# Side-chain requirements of a minibinder against a Knr4/Smi1-like protein

The surface covered by the binder combined aromatic residues from helices and loops, a nonpolar patch on a β-strand, and scattered acidic side chains. It belonged to a Knr4/Smi1-like domain-containing protein from a Verrucomicrobiota bacterium, against which a 63-residue minibinder laid a four-stranded sheet.

Target sequence: MTNIGKDYIFIKKETIYMTLTDIFKKLKQKENFTFGEPQNDQQIRDLENELKVVFPESYKEFLSKYGYASWFGGSIYGVSKNPYYDLLRKNKLMREEKVPLDFNPLPKDAFLIKDYGDAYFLLYGMNSTRAGQVGMFLSESGYQEEQSWGSFEEFLEDYYC

Starting binder: MKKYKFKHYKMILDGKEYHVIVRYSESKPDTVHVTITDKDHNTRSFYAKADDEFLKDFLTEIK

All structures and effects on binding described here were predicted computationally, and none was measured at the bench. Each variant was made from the best design so far, the incumbent, and compared with it.

## The sheet near target residues F72 and Y160

The mutation D38N was predicted to be harmless but no improvement, so the starting design remained the incumbent. On binder strand 3, aspartate and asparagine alike only grazed target F72. Removing the charge while keeping the shape apparently mattered little at so marginal a position.

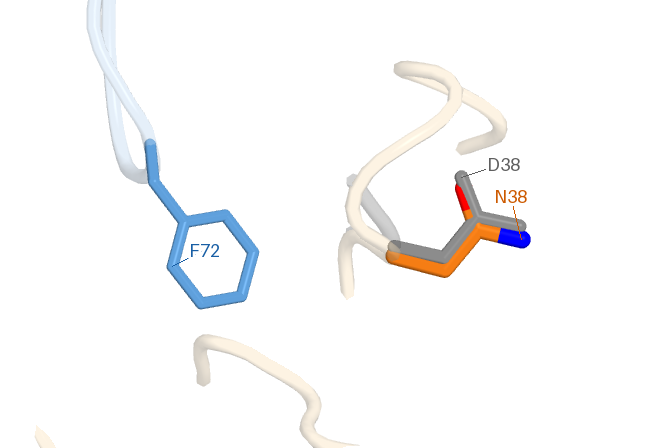
D38N beside target F72, with the old side chain in gray, the new one in orange and the target's residues in blue. In every panel, a dashed line is a polar contact in that particular model; the text goes by what most predictions agree on, which may be fewer bonds.

H8L also came out about level in the prediction and was not retained. The histidine, on strand 1, had hydrogen-bonded to the backbone of target Y159 and rested against Y160. Leucine gave up the bond but touched both Y160 and C161 of the target, so added nonpolar contact may have offset the polar loss.

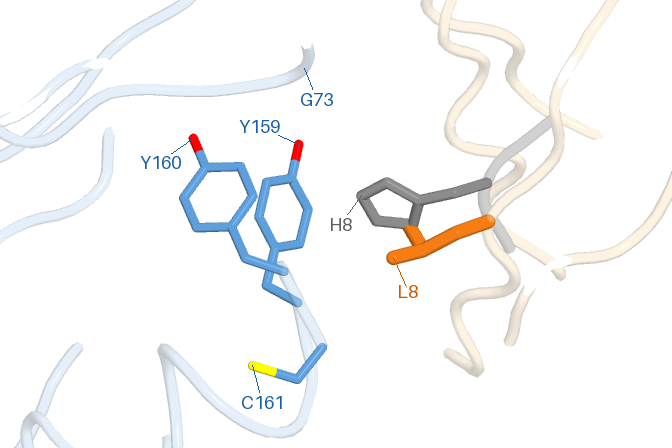
H8L with target residues G73, Y159, Y160 and C161.

Combining H8L with Y18I produced a large predicted loss. Binder L8 still lay against target Y160, and position 18, on strand 2, only brushed target F72 with either side chain. Some contacts were even added elsewhere, so the interface offered no clear explanation. Since H8L alone had been tolerated, Y18I or the pairing was the likely cause, perhaps through an effect on the binder's own fold.

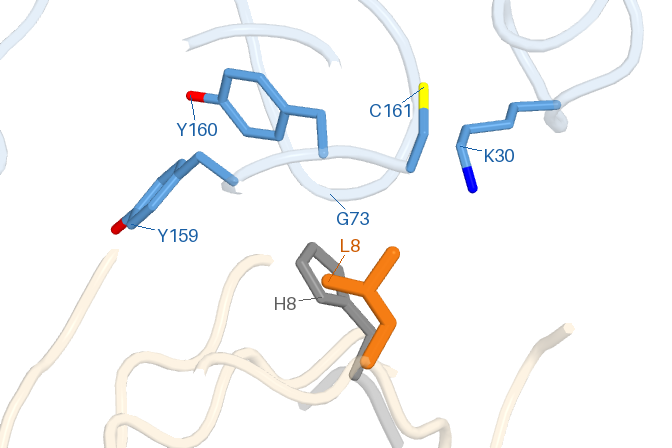
H8L in the variant also carrying Y18I, near target K30, G73, Y159, Y160 and C161.

## Around the nonpolar patch at target M136 and L138

With Y4W and R23Q together, the modelled interface deteriorated sharply. Binder Y4, on strand 1, had covered target M136, L138 and Q147. Tryptophan kept the backbone hydrogen bond to Q147 but exchanged L138 for E146. On strand 2, R23 had also lain across M136 and L138, which the shorter glutamine scarcely reached. Poorer coverage of this patch was a plausible cause, although the mutations could not be judged separately.

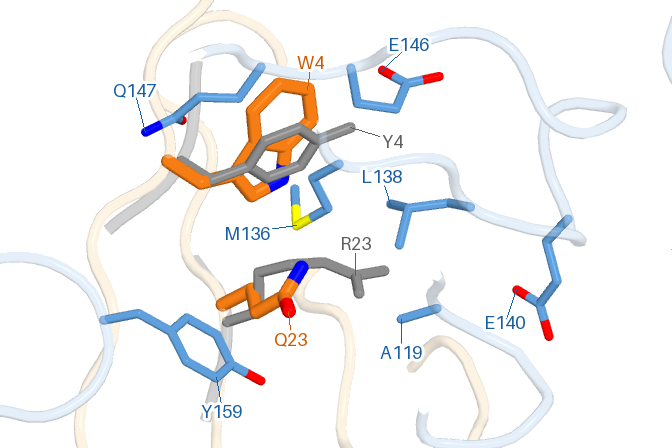
Y4W and R23Q among target residues including M136, L138, E146 and Q147.

The variant carrying Y4S and F6R was far less likely to bind, by the model. In the incumbent, F6 sat beside Y4 on the same face of strand 1 and nestled against target M136, W149 and Y159. With both rings gone, the binder could not be placed reliably. A small polar residue and a charged one were presumably poor partners for this largely hydrophobic surface.

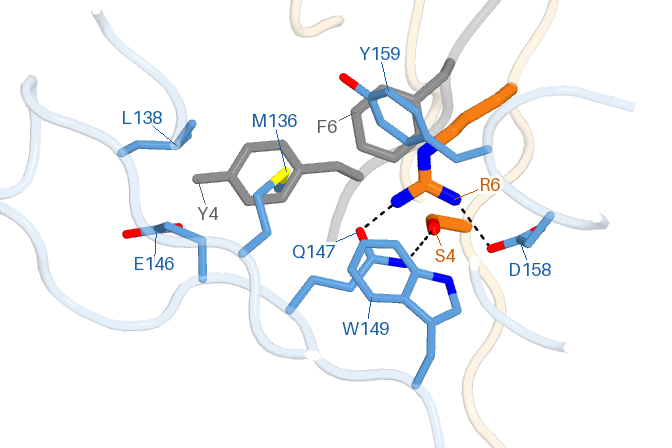
Y4S and F6R with target residues including M136, L138, Q147, W149 and Y159.

M1F with D38A came out far behind in the prediction. The binder's first residue went from skimming target Q147 to having no consistent partner, while A38 stayed as peripheral to target F72 as the aspartate had been. The binder nevertheless shifted: its K3 lost a backbone hydrogen bond to target Q147, and its Y4 left M136 and L138. That displacement may explain the loss, but the local contacts did not reveal which mutation caused it.

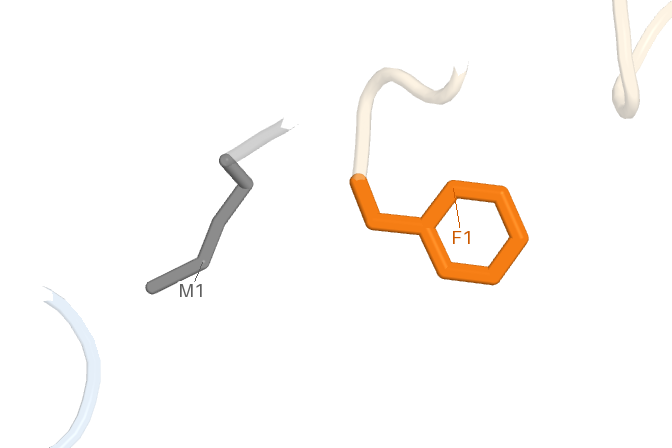
M1F with the old binder laid onto the new pose, and no target residue close enough to be drawn.

Y4R alone was predicted to be very harmful. The tyrosine's contacts with target M136, L138 and Q147 gave way to a complex with no dependable arrangement. Arginine is long and partly aliphatic, but its flexible, charged side chain apparently could not stand in for a broad aromatic ring.

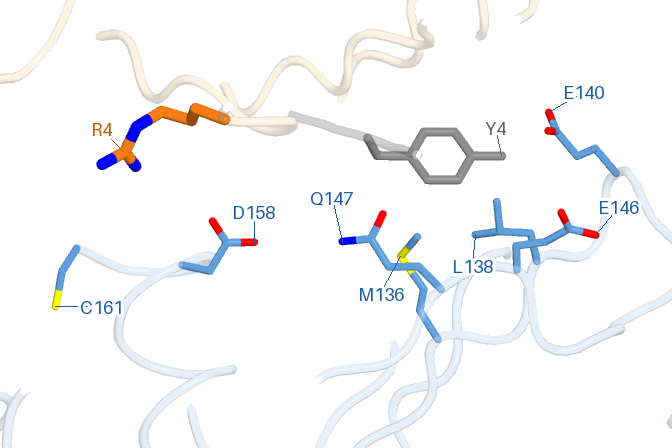
Y4R laid onto the earlier design's pose, near target residues including M136, L138, E146 and Q147.

A large predicted loss followed F6N with R23T. Binder N6 hydrogen-bonded to target Q147 and D158 and still touched Y159, but lacked the phenylalanine's contacts with M136 and W149. T23 reached target M136 but not L138. The binder moved, breaking the hydrogen bonds from its K3 to target Q147 and from its Y47 to target E140. The new polar bonds seemed insufficient to repay these losses and the reduced hydrophobic burial.

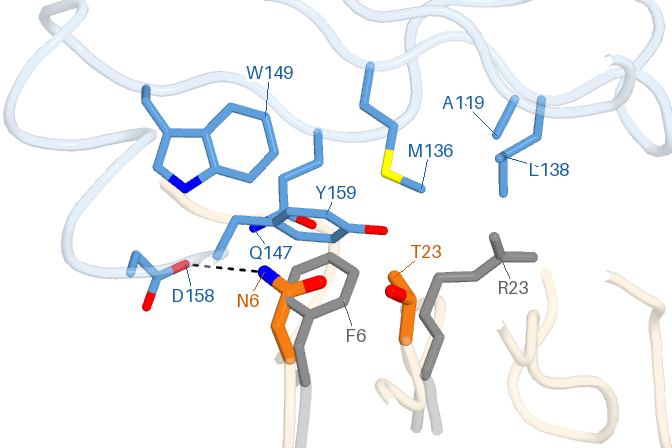
F6N and R23T with target residues including M136, L138, Q147, W149, D158 and Y159.

Y4I paired with H41Q made the modelled interface much worse. Isoleucine maintained contact with target M136 and Q147 but missed L138. On strand 4, H41 had leaned on and hydrogen-bonded to target Y85, whereas glutamine bonded to the backbone of target W71. Binder K3 also lost its backbone bond to target Q147. A branched aliphatic residue may cover the patch less well than tyrosine, though either mutation could have been responsible.

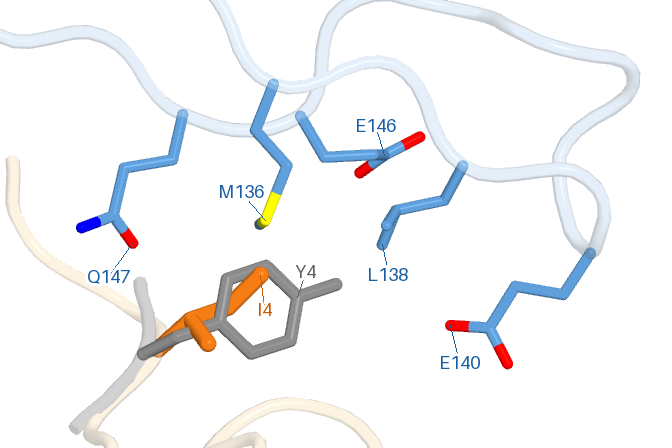
Y4I with target M136, L138, E140, E146 and Q147.

The single mutation F6S left the design much less likely to bind, by the model, and the starting sequence was still the incumbent. Without the ring that had met target M136, W149 and Y159, no reliable binding geometry emerged. This variant isolated position 6 and suggested that its nonpolar bulk helped anchor the sheet.

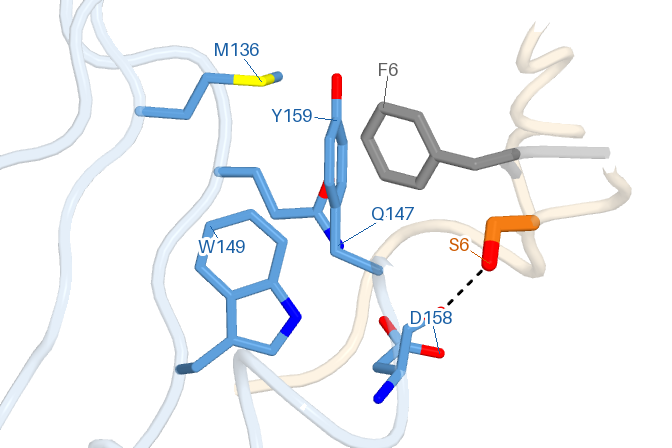
F6S with target M136, Q147, W149, D158 and Y159.

## Strand 3 and the target loop bearing Y116 and D118

T35S gave a predicted gain and became the incumbent. Threonine had rested against target Y116, while serine hydrogen-bonded to target D118. Removing the methyl group may have freed the hydroxyl to turn toward the carboxylate.

Other contacts rearranged too, so the new bond was not necessarily the whole explanation. Binder K10 gained a salt bridge to target E31 and contact with F72, and binder H8 settled against target Y159. In exchange, binder H33 lost its hydrogen bond to D118, K39 its salt bridge to E31, and R23 its contact with L138.

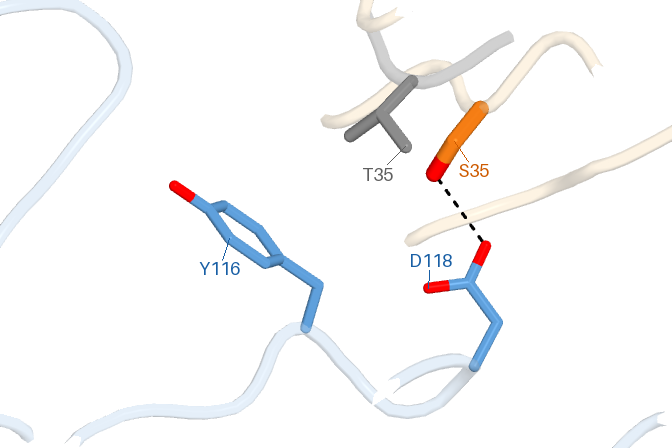
T35S beside target Y116 and D118.

## The binder segment alongside target Q147

On the T35S background, K2R was predicted to be neutral and was not kept. Arginine in this amino-terminal loop preserved the salt bridge to target D158 and lay more closely against that residue. Either positive side chain seemed adequate.

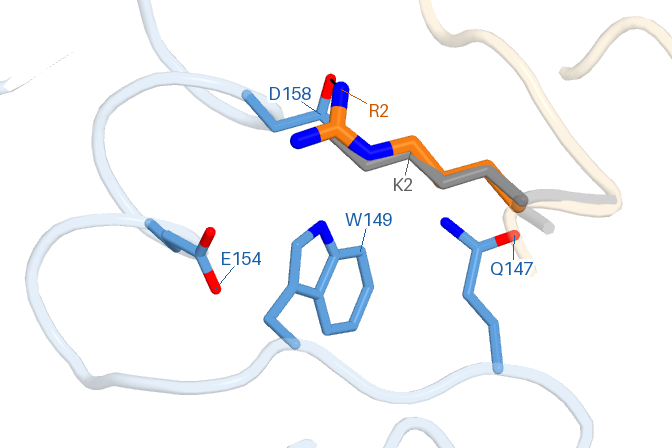
K2R with target Q147, W149, E154 and D158.

Y4H fell well behind the incumbent in the prediction. Histidine retained the tyrosine's contacts with target M136 and Q147, including the backbone hydrogen bond, so its immediate partners did not explain the large loss. Farther away, binder H33 replaced S35 as a hydrogen-bond partner of target D118, and binder H8 and H19 lost packing against target Y159 and Y116, respectively. The smaller, more polar ring may have changed how the whole sheet was seated.

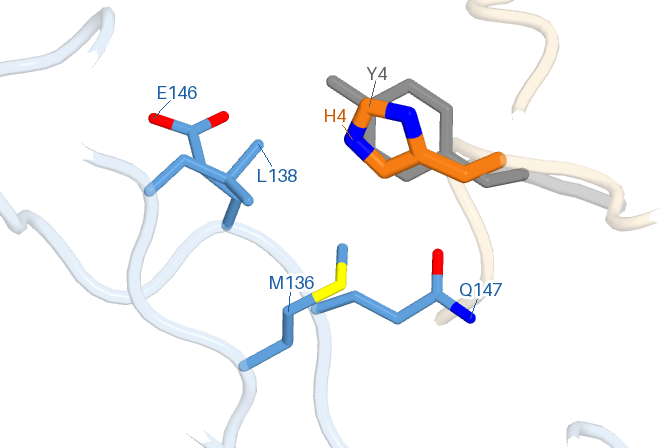
Y4H with target M136, L138, E146 and Q147.

## The target loops bearing E31, F72 and Y116

With K10R and T37I, the modelled interface improved, and both mutations joined T35S in the incumbent. On strand 1, R10 kept the lysine's salt bridge to target E31 and its contact with F72. On strand 3, I37 pressed against target Y116, which threonine had hardly reached, although binder I21 lost contact with target Y159. Added hydrophobic contact with the Y116 ring was a reasonable explanation, but neither mutation was tested alone.

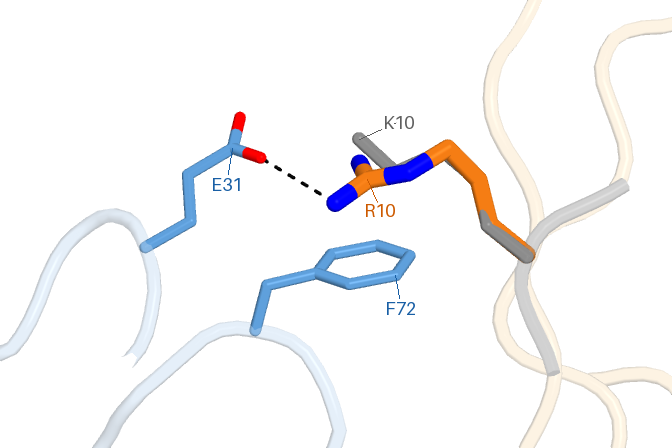
K10R beside target E31 and F72.

## The binder's terminal loops

K63R made no appreciable difference to the prediction and was not carried forward. Both residues formed a backbone hydrogen bond with target K30, an interaction expected to depend little on the side chain.

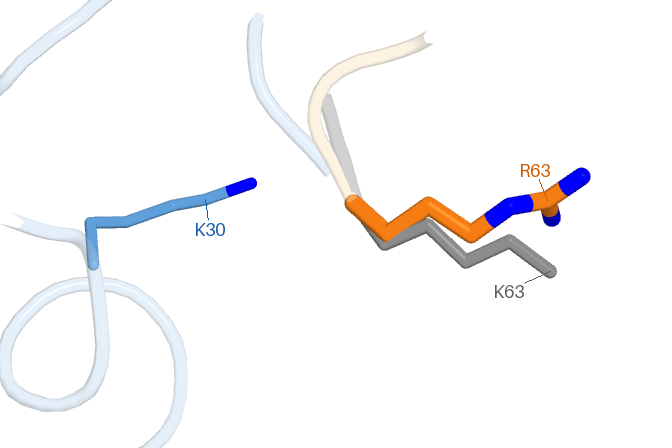
K63R beside target K30.

K3L together with I62S was predicted to be strongly harmful. Leucine kept the backbone bond to target Q147 but lost the lysine's salt bridge and packing with target E146. At the other end of the binder, I62 had lain against target F72, whereas serine found no stable partner. The salt bridge from binder R10 to target E31 also disappeared. Each mutation removed a chemically well-matched contact, and their shares of the loss were unresolved.

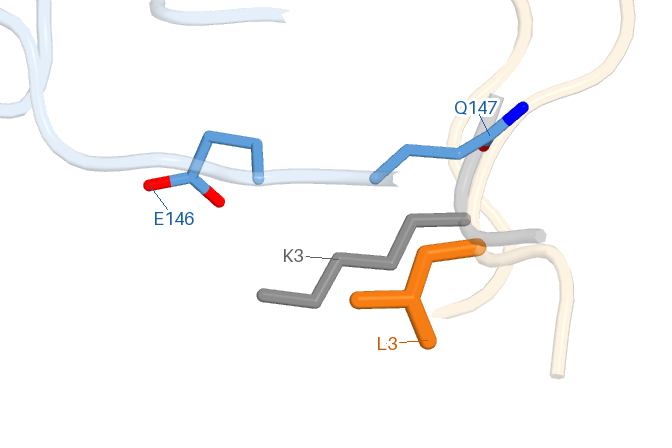
K3L beside target E146 and Q147.

## The interface as a whole

The best design carried T35S, K10R and T37I. It came out far ahead of the starting binder in the prediction, and its interface was modelled with confidence.

Final binder: MKKYKFKHYRMILDGKEYHVIVRYSESKPDTVHVSIIDKDHNTRSFYAKADDEFLKDFLTEIK

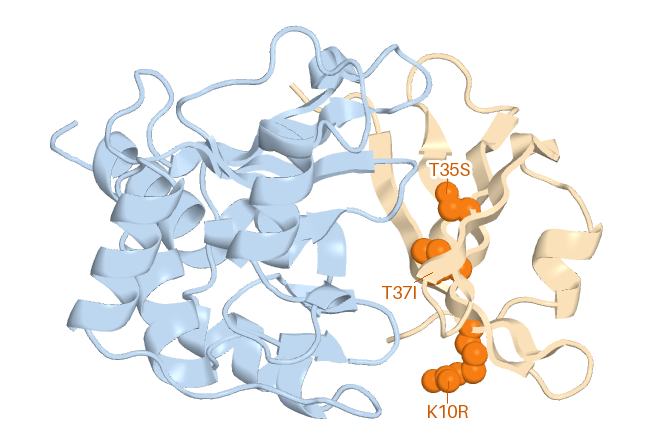
The final complex, with the target in pale blue, the binder in pale orange and the side chains changed by K10R, T35S and T37I as orange spheres.

The predictions favored, above all, tyrosine at binder position 4, over target M136 and L138, and phenylalanine at position 6, against target M136 and Y159. Toward the target's Y116 and D118 loop, they favored a small hydrogen-bonding serine at position 35. Isoleucine at 37, against Y116, was favored jointly with arginine at 10, facing target E31. Either lysine or arginine served at position 2, opposite target D158, and at position 63. The best design also kept binder K3 against target E146, R23 against L138 and E140, H41 against Y84, and I62 against F72, though these were only ever mutated in pairs.

The changes most clearly disfavored were arginine or histidine at position 4 and serine at position 6, and every paired mutation involving either ring also brought a large predicted loss. By the model, this target was best met by keeping its nonpolar patch covered with those aromatic side chains and offering hydrogen bonds and positive charges to the acidic residues around it.